The binder covers a stretch of β-sheet and its neighbouring loops on a SWIM zinc finger family protein from Eubacteriales. All structures and outcomes here are model predictions, not experimental findings.

Target sequence: MGLIEMASGNSVWRGMDYYENKKVVSWEQTGTDTYDGIVSGSGGNRYTVHIDKAHPRKSTCNCPFAEGRRVICKHMIALYFTAESKVAKDF

Starting antibody Fv: VH: QVQLKESGPGLVAPSQSLSITCTVSGFLLSRREMNWVRQPPEKGLEWLGMISANGETAYNSALKSRLSITKDNSKSQVFLKMNSLQTDDTARYYCAMIRIKTYSYYWGQGTLVTVSA VL: NIMMTQSPSSLAVSAGEKVTMSCKSSQSHLYISIANKLLAWYQQKPGQSPKLLIYWASTRASGVPDRFTGSGSGTDFTLTINSVQTEDLAVYYCHQFTPPETFGGGTKLEIK

Backbone model:
């Protein structure tokens, strides 16, 4: 089960909005299935995000929704679409 | 190996424009935020602005009307332009790459710009 | 805009002494949604570029000696050098990353 399938519909929609509004300000691929990124949030807040496509529950974000929890937030989805832009286009 | 090298004019007359180029290697500029910071002689660090992976910019509000940050991803270059220079714009100008995991700057060596008649 | 206020602006100590310096931010609420501590400390030795010392308020960067300790959260942050060495002569800056980004004014450390 991938990142998108594990996220709520609201997180996917808001993540697509973040991707379209260019909220991922820095990112890199750290492994075959892993990416790290910085996502700009409301009020100028900056969140550090790690996604793992092969093991989505290992993904992390320090935003209030996701910190300390095993959920897929909009920031993780935004990073995923940014790093995998072909997936974003087909969505 | 990440490398950042600033190249600027050295000496500039008052009222002229400053242009500095940061040439980078060891990462894709299309994926990384870049920042500009200056330091007047014997003084502290002042953030000037940033350009995101996608080309979005933010600027120091006190200087915003005089600043422009752009980049050319294919040349791995980030550009700082500052208009209407005054003598108090004399400083060492740094570019910096944001490191994602540590959320901190990796700094270039900086280039000295002197604004003098 | 977030102001970062460092104190003291300068100090001189003998090698082996303990040094504590403060960095205070004007606003705490910009960090709450990030879970605390998006703050870095840099060391700038004379004639050099700033060098990362501490990130996430308290994590030492690679190669930084154990004598350097960062602490704090919210608005109040501290850098401590437990036993100052002569090579620690530098200006120390704190840095907050919410745009517009700001640095503290610096603390200049001199060794007697």
């Amino acid at each position: 089960m991938g990142l998108i399938e594990m996220a709520s519909g609201n997180s996917v929609w808001r993540g697509m909005d973040y991707y379209e509004n260019k909220k991922v300000v820095s990112w890199e691929q750290t492994g075959t299935d892993t990416y790290d990124g910085i996502v700009s949030g409301s009020g100028g807040n900056r969140y550090t995000v790690h996604i793992d496509k092969a093991h989505p529950r290992k993904s992390t974000c320090n935003c209030p929704f996701a910190e300390g929890r095993r959920v897929i937030c909009k920031h993780m989805i935004a990073l995923y679409f940014t790093a995998e832009s072909k997936v974003a286009k087909d969505f | 190996q990440v490398q950042l090298k600033e190249s600027g004019p050295g000496l500039v007359a008052p009222s002229q424009s400053l242009s500095i180029t940061c040439t980078v290697s060891g990462f894709l500029l299309s994926r990384r935020e870049m920042n500009w910071v200056r330091q007047p002689p014997e003084k502290g660090l002042e953030w000037l602005g940033m350009i995101s992976a996608n080309g979005e910019t933010a600027y120091n509000s006190a200087l915003k009307s005089r600043l422009s940050i752009t980049k050319d991803n294919s040349k791995s270059q980030v550009f700082l332009k500052m208009n209407s220079l005054q003598t108090d714009d004399t400083a060492r100008y740094y570019c910096a790459m944001i490191r994602i995991k540590t959320y901190s700057y990796y700094w270039g060596q900086g280039t000295l710009v002197t604004v003098s008649a | 805009n977030i102001m970062m206020t460092q104190s003291p602006s300068s100090l001189a100590v003998s090698a082996g002494e303990k040094v504590t310096m403060s960095c205070k931010s004007s606003q705490s609420h910009l960090y709450i949604s990030i879970a605390n501590k998006l703050l870095a400390w840099y060391q700038q030795k004379p004639g050099q570029s700033p060098k990362l010392l501490i990130y996430w308020a308290s994590t030492r960067a690679s190669g930084v000696p154990d004598r350097f300790t960062g602490s704090g959260s919210g608005t109040d942050f501290t850098l401590t050098i437990n036993s100052v060495q002569t090579e620690d002569l530098a200006v120390y800056y704190c840095h907050q990353f919410t745009p517009p980004e700001t640095f503290g004014g610096g603390t200049k450390l001199e060794i007697k």

Numbering is sequential along each chain. Binder residues are marked VH or VL, and unmarked residues are the target's. Initially, VH makes backbone hydrogen bonds with Val25, Ser26 and Trp27, forms salt bridges with Glu28 and Arg46, and packs against Ile38. VL touches Gly44, Arg46 and Thr48. Each round modifies the template, the best design so far.

## Round 1

Changing VH alanine 53 to tyrosine, VL serine 33 to glutamate and VL proline 99 to aspartate is expected to weaken binding greatly. No reliable pose emerges. VH Ala53 pairs backbones with Val25, where a ring may not fit, but VL Pro99 on Arg46 and the unengaged VL Ser33 change too, so the cause is unresolved.

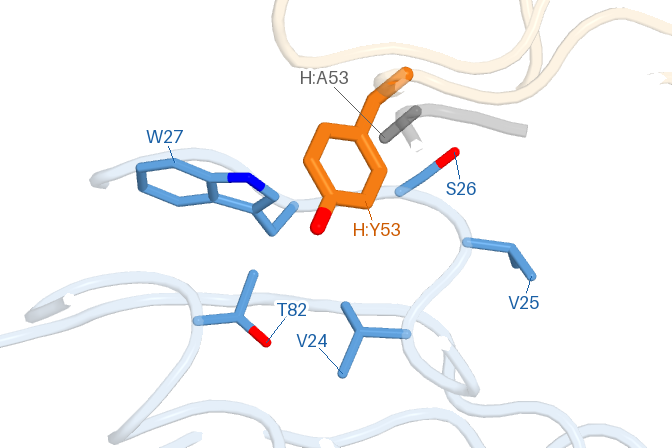
VH alanine 53 to tyrosine near Val25, Ser26 and Trp27, with the old side chain gray, the new orange and target residues blue. Each close-up shows one of several predicted models, with close polar atoms joined by dashes; the text counts only contacts that most of the models share.

## Round 2

VL isoleucine 34 to arginine leaves the modelled complex about as stable. The isoleucine grazes Glu67, but the arginine finds no lasting partner. Losing the VH Tyr103 hydrogen bond to Arg46 and VL Trp56 packing on Thr48 has little apparent cost.

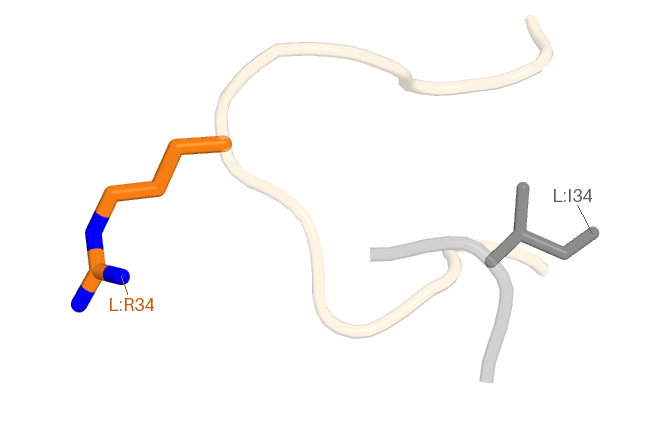
VL isoleucine 34 to arginine, with no target residue close enough to draw.

## Round 3

For VL serine 33 to asparagine, asparagine 36 to glutamine and threonine 98 to asparagine, the prediction is a gain of affinity. This becomes the template. VL 33 and 36, in CDR-L1, make no steady contact before or after, and VL 98 loosens its contact with Gly44. The contacts neither explain the gain nor single out a substitution.

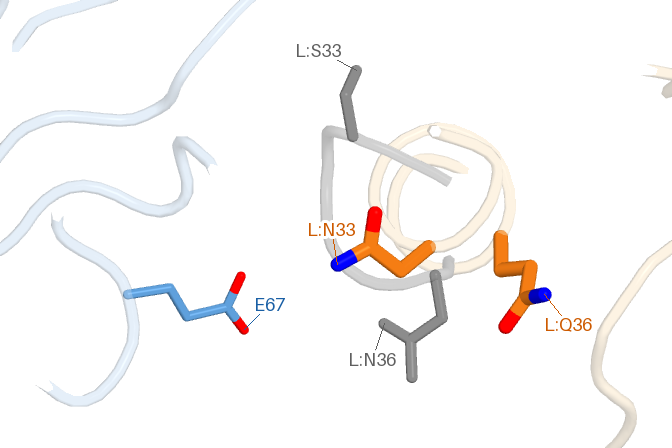
VL serine 33 to asparagine and asparagine 36 to glutamine, with Glu67.

## Round 4

With VH arginine 31 to valine, arginine 32 to lysine and isoleucine 100 to alanine, the design is predicted to bind far worse than the template. The Trp27 backbone bond and Glu28 salt bridge survive. VH Ile100, in CDR-H3, spans Ser26 to Glu28 and Asp36 to Ile38, whereas alanine no longer reaches Ser26 or Trp27. Lost packing is a plausible cause, though not isolated.

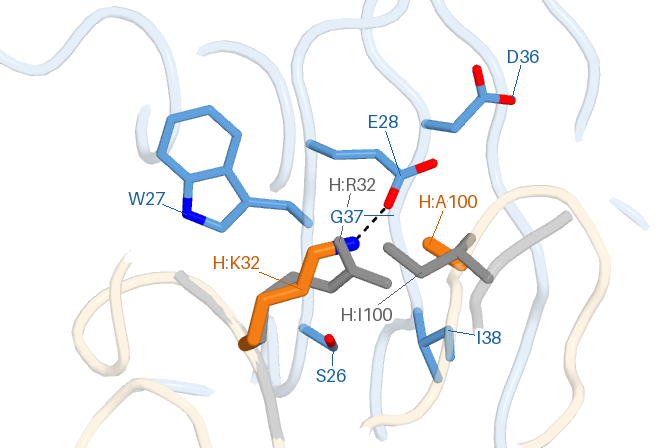
VH isoleucine 100 to alanine and arginine 32 to lysine, with Ser26 to Glu28 and Asp36 to Ile38.

## Round 5

VL glutamate 101 to serine is expected to weaken binding. Neither residue steadily touches the target, so direct contacts offer no explanation. Removing negative charge from CDR-L3, which lies near Arg46, may matter.

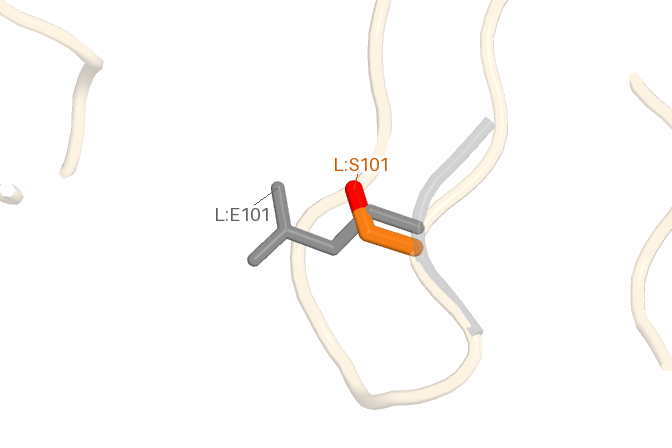
VL glutamate 101 to serine, with no target residue in drawing range.

## Round 6

VL phenylalanine 97 to tyrosine destabilizes the modelled complex. Both rings only brush Arg46, and new VL Asn33 packing on Asn45 does not compensate. The added hydroxyl may be poorly accommodated within the binder.

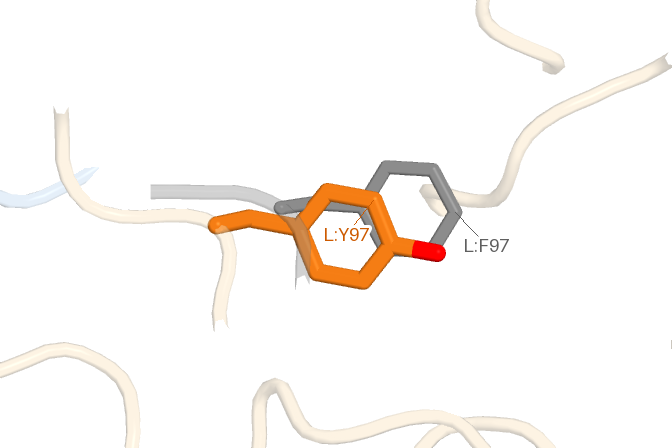
VL phenylalanine 97 to tyrosine, with no target residue near enough to show.

## Round 7

VH isoleucine 98 to tyrosine brings a predicted loss of affinity. Both pack against Ile38, so the larger ring gains no partner. This hydrophobic spot may suit an aliphatic chain better.

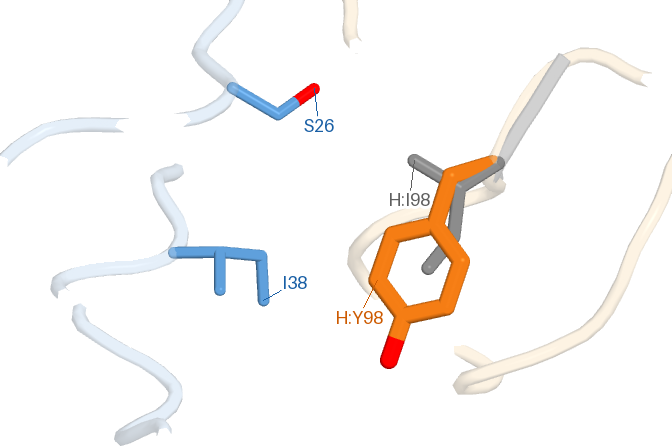
VH isoleucine 98 to tyrosine, beside Ser26 and Ile38.

## Round 8

With VH glutamate 33 to proline, predicted binding is far worse than the template's, and no dependable pose remains. The glutamate pairs with Arg46 and hydrogen-bonds through its backbone to Ser26. Proline has neither a charge nor a backbone NH, so it probably undermines both interactions.

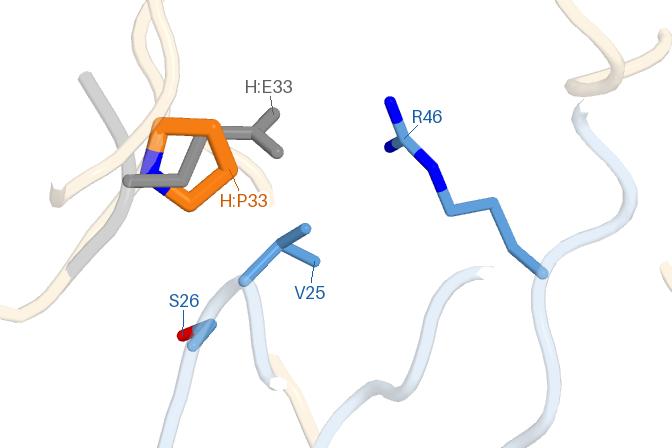
VH glutamate 33 to proline, with Val25, Ser26 and Arg46.

## Round 9

Together, VH isoleucine 98 to methionine, VH tyrosine 103 to phenylalanine and VL proline 99 to arginine are expected to leave binding about unchanged. Both VH replacements keep their packing on Ile38, and the phenylalanine retains Thr48 and adds Arg46. VL Arg99 brings like charge beside Arg46, while VL Glu101 gains a salt bridge to that target residue. Opposing effects may cancel.

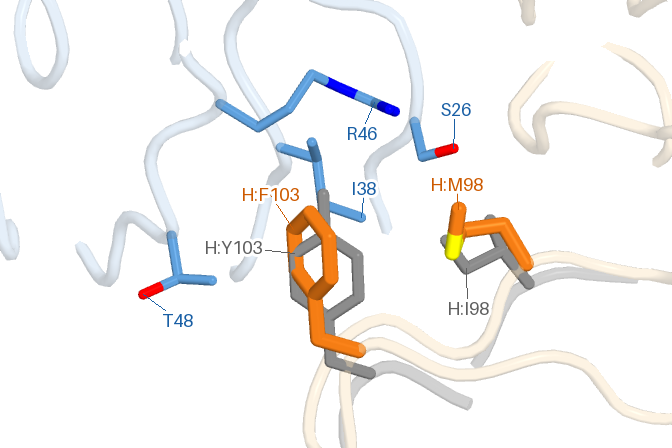
VH tyrosine 103 to phenylalanine and isoleucine 98 to methionine, with Ser26, Ile38, Arg46 and Thr48.

## Round 10

VH isoleucine 100 to valine makes the modelled complex less stable. Valine touches the same residues on both strands but is one carbon smaller, and presumably fills the space less completely.

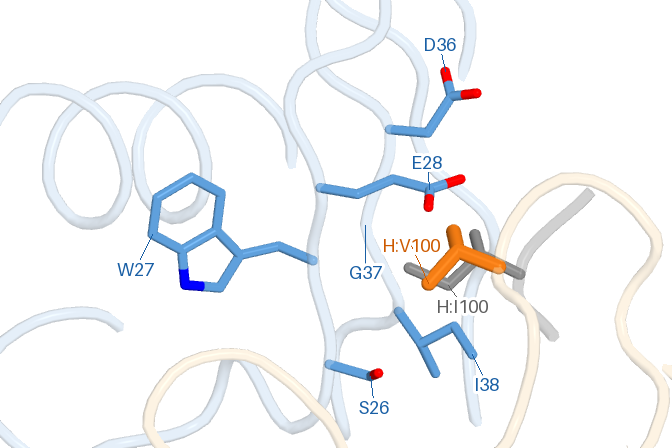
VH isoleucine 100 to valine, against Ser26 to Glu28 and Asp36 to Ile38.

## Round 11

For VH arginine 31 to leucine, VL tryptophan 56 to histidine and VL proline 99 to aspartate, the predicted result is lower affinity. The leucine preserves the Trp27 contacts, but the smaller histidine loses Thr48. The aspartate trades packing on Arg46 for packing and a backbone bond with Gly44, forming no salt bridge. Their separate effects are unknown.

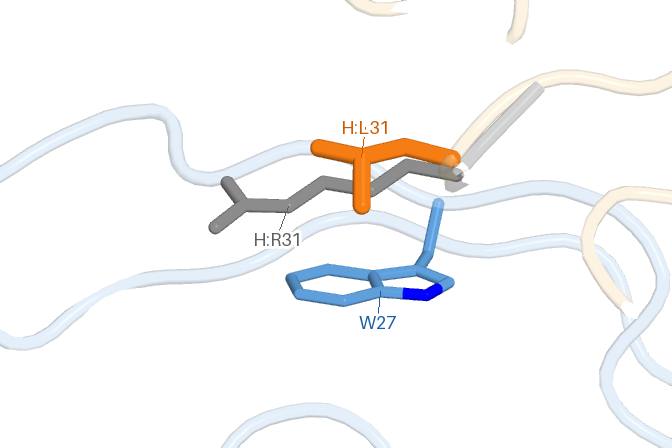
VH arginine 31 to leucine, beside Trp27.

## Round 12

With VL isoleucine 34 to leucine, the design is predicted to bind about as well as the template. Here the isoleucine rests on Tyr47; leucine loses that contact, while VL Gln36 gains a bond to the Asn62 backbone. As in round 2, VL 34 appears tolerant.

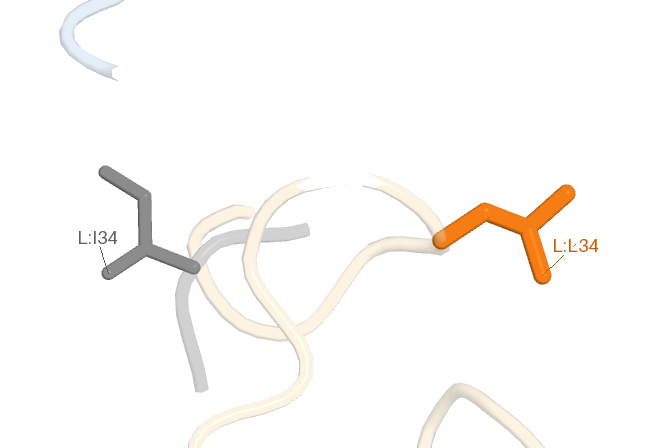
VL isoleucine 34 to leucine, with no target residue close enough to appear.

## Round 13

Changing VH arginine 31 to asparagine, VH glutamate 33 to glutamine and VL isoleucine 34 to glutamine is expected to weaken binding sharply. The Trp27 and Ser26 bonds persist, and VL 34 leaves Tyr47. VH Gln33 offers Arg46 only a neutral hydrogen bond in place of the salt bridge. Together with round 8, this suggests the charge matters, although the other substitutions may contribute.

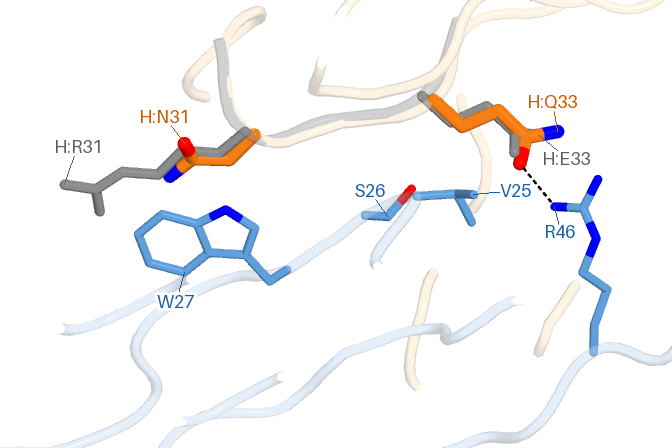
VH glutamate 33 to glutamine and arginine 31 to asparagine, with Ser26, Trp27 and Arg46.

## Round 14

VH arginine 31 to isoleucine, VH isoleucine 100 to leucine and VL isoleucine 34 to proline strongly destabilize the modelled complex. VH 31 still holds Trp27, but the differently branched VH Leu100 misses Gly37, and VL Pro34 loses Tyr47. New CDR-L1 bonds to Glu67 and Thr48 do not compensate. Poorer fit at VH 100 would agree with round 10, but is not isolated here.

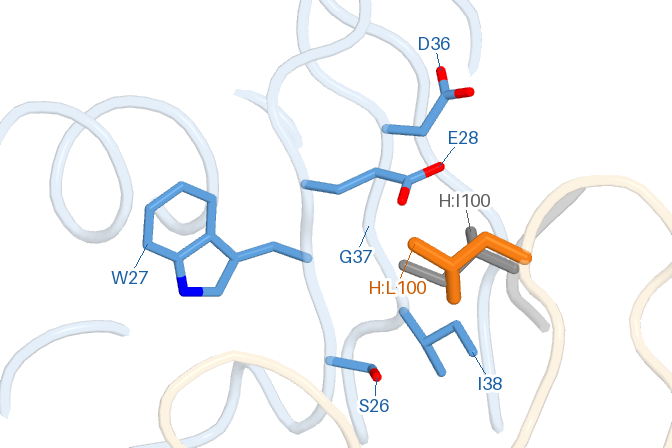
VH isoleucine 100 to leucine, with Ser26 to Glu28 and Asp36 to Ile38.

## Round 15

VL asparagine 33 to phenylalanine gives a predicted drop in affinity. Neither makes steady target contact, leaving the result unexplained, although an exposed hydrophobic ring could be unfavorable.

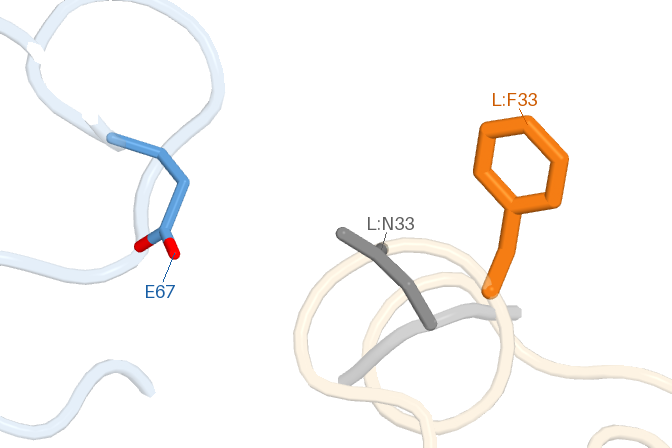
VL asparagine 33 to phenylalanine, with Glu67.

## Round 16

With VL proline 99 to methionine, the design is predicted to bind better than the template, and replaces it. Methionine keeps the packing on Arg46 and adds packing and a backbone bond with Gly44, probably through the NH that proline lacks. Aspartate also made that bond but lost Arg46, and arginine brought like charge, so a long neutral chain may suit best. CDR-L1 also gains contacts with Tyr47, Asn62 and Pro64.

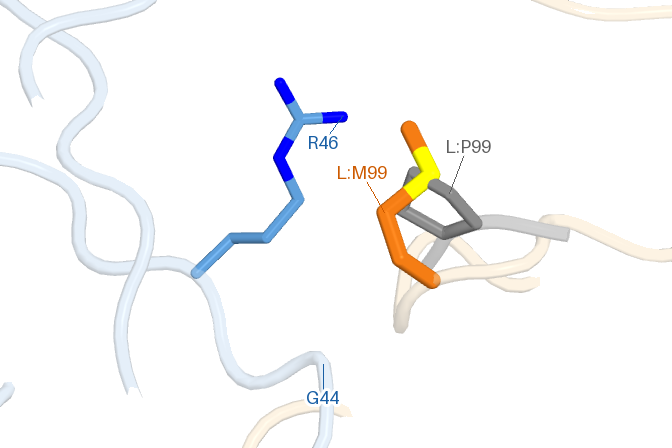
VL proline 99 to methionine, with Gly44 and Arg46.

## Round 17

VL histidine 29 to leucine is expected to weaken binding. Neither steadily contacts the target, yet VL Ile32 loses Tyr47 and VL Asn98 loses its bond to Gly44, while other contacts form with Pro64 and Arg46. The histidine may help position the loops.

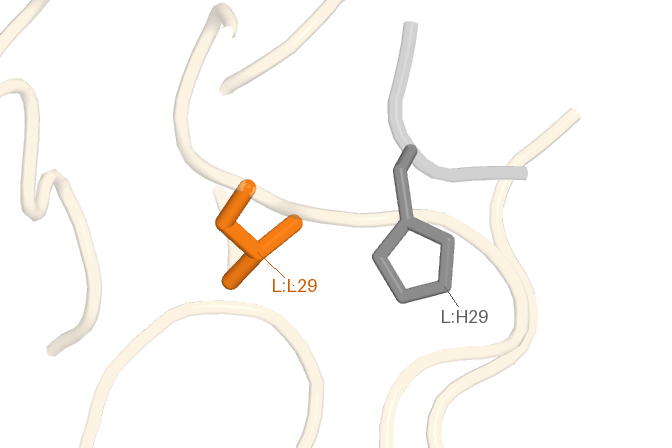
VL histidine 29 to leucine, with no target residue within drawing distance.

## The final design

The best design comes from round 16 and carries VL Asn33, Gln36, Asn98 and Met99. It is predicted to bind far better than the starting antibody, with a confidently modelled interface.

Final sequence: VH: QVQLKESGPGLVAPSQSLSITCTVSGFLLSRREMNWVRQPPEKGLEWLGMISANGETAYNSALKSRLSITKDNSKSQVFLKMNSLQTDDTARYYCAMIRIKTYSYYWGQGTLVTVSA VL: NIMMTQSPSSLAVSAGEKVTMSCKSSQSHLYINIAQKLLAWYQQKPGQSPKLLIYWASTRASGVPDRFTGSGSGTDFTLTINSVQTEDLAVYYCHQFNMPETFGGGTKLEIK

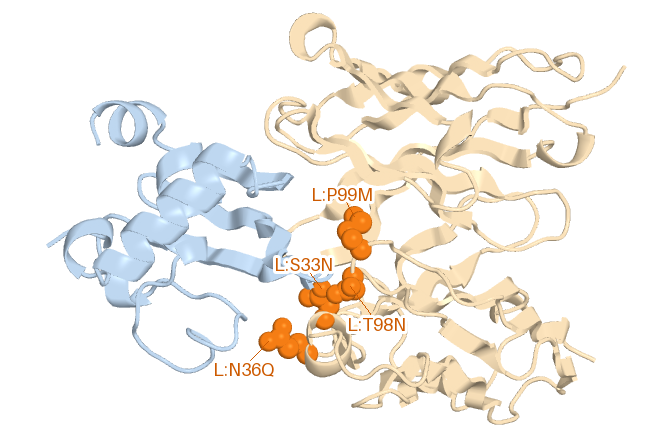
The final complex, with the target pale blue, the binder pale orange and side chains that differ from the start as orange spheres.

## What the target wants

The predictions favor preserving the VH core: backbone bonds from VH 31, 33 and 53 to the Val25–Trp27 strand, a positive VH 32 facing Glu28, and a negative VH 33 facing Arg46. They favor isoleucine at VH 100, an aliphatic chain at VH 98 and an aromatic ring at VH 103, all around Ile38.

In VL, they favor a long neutral residue at 99 against Gly44 and Arg46, and glutamate at 101, which pairs with Arg46 in the final model. There, the amides introduced together also find partners: VL Asn33 bonds to the Arg46 backbone, VL Gln36 to Asn62, and VL Asn98 to the Gly43 and Gly44 backbones. VL Ile32 packs on Asn45, Tyr47 and Pro64, and VL Trp56 on Thr48.

The predictions disfavor removing the charge at VH 33, shrinking VH 100, tyrosine at VH 98 or VL 97, phenylalanine at VL 33, and leucine at VL 29. Every design that replaces VH Arg31 also fares worse, though always alongside other substitutions.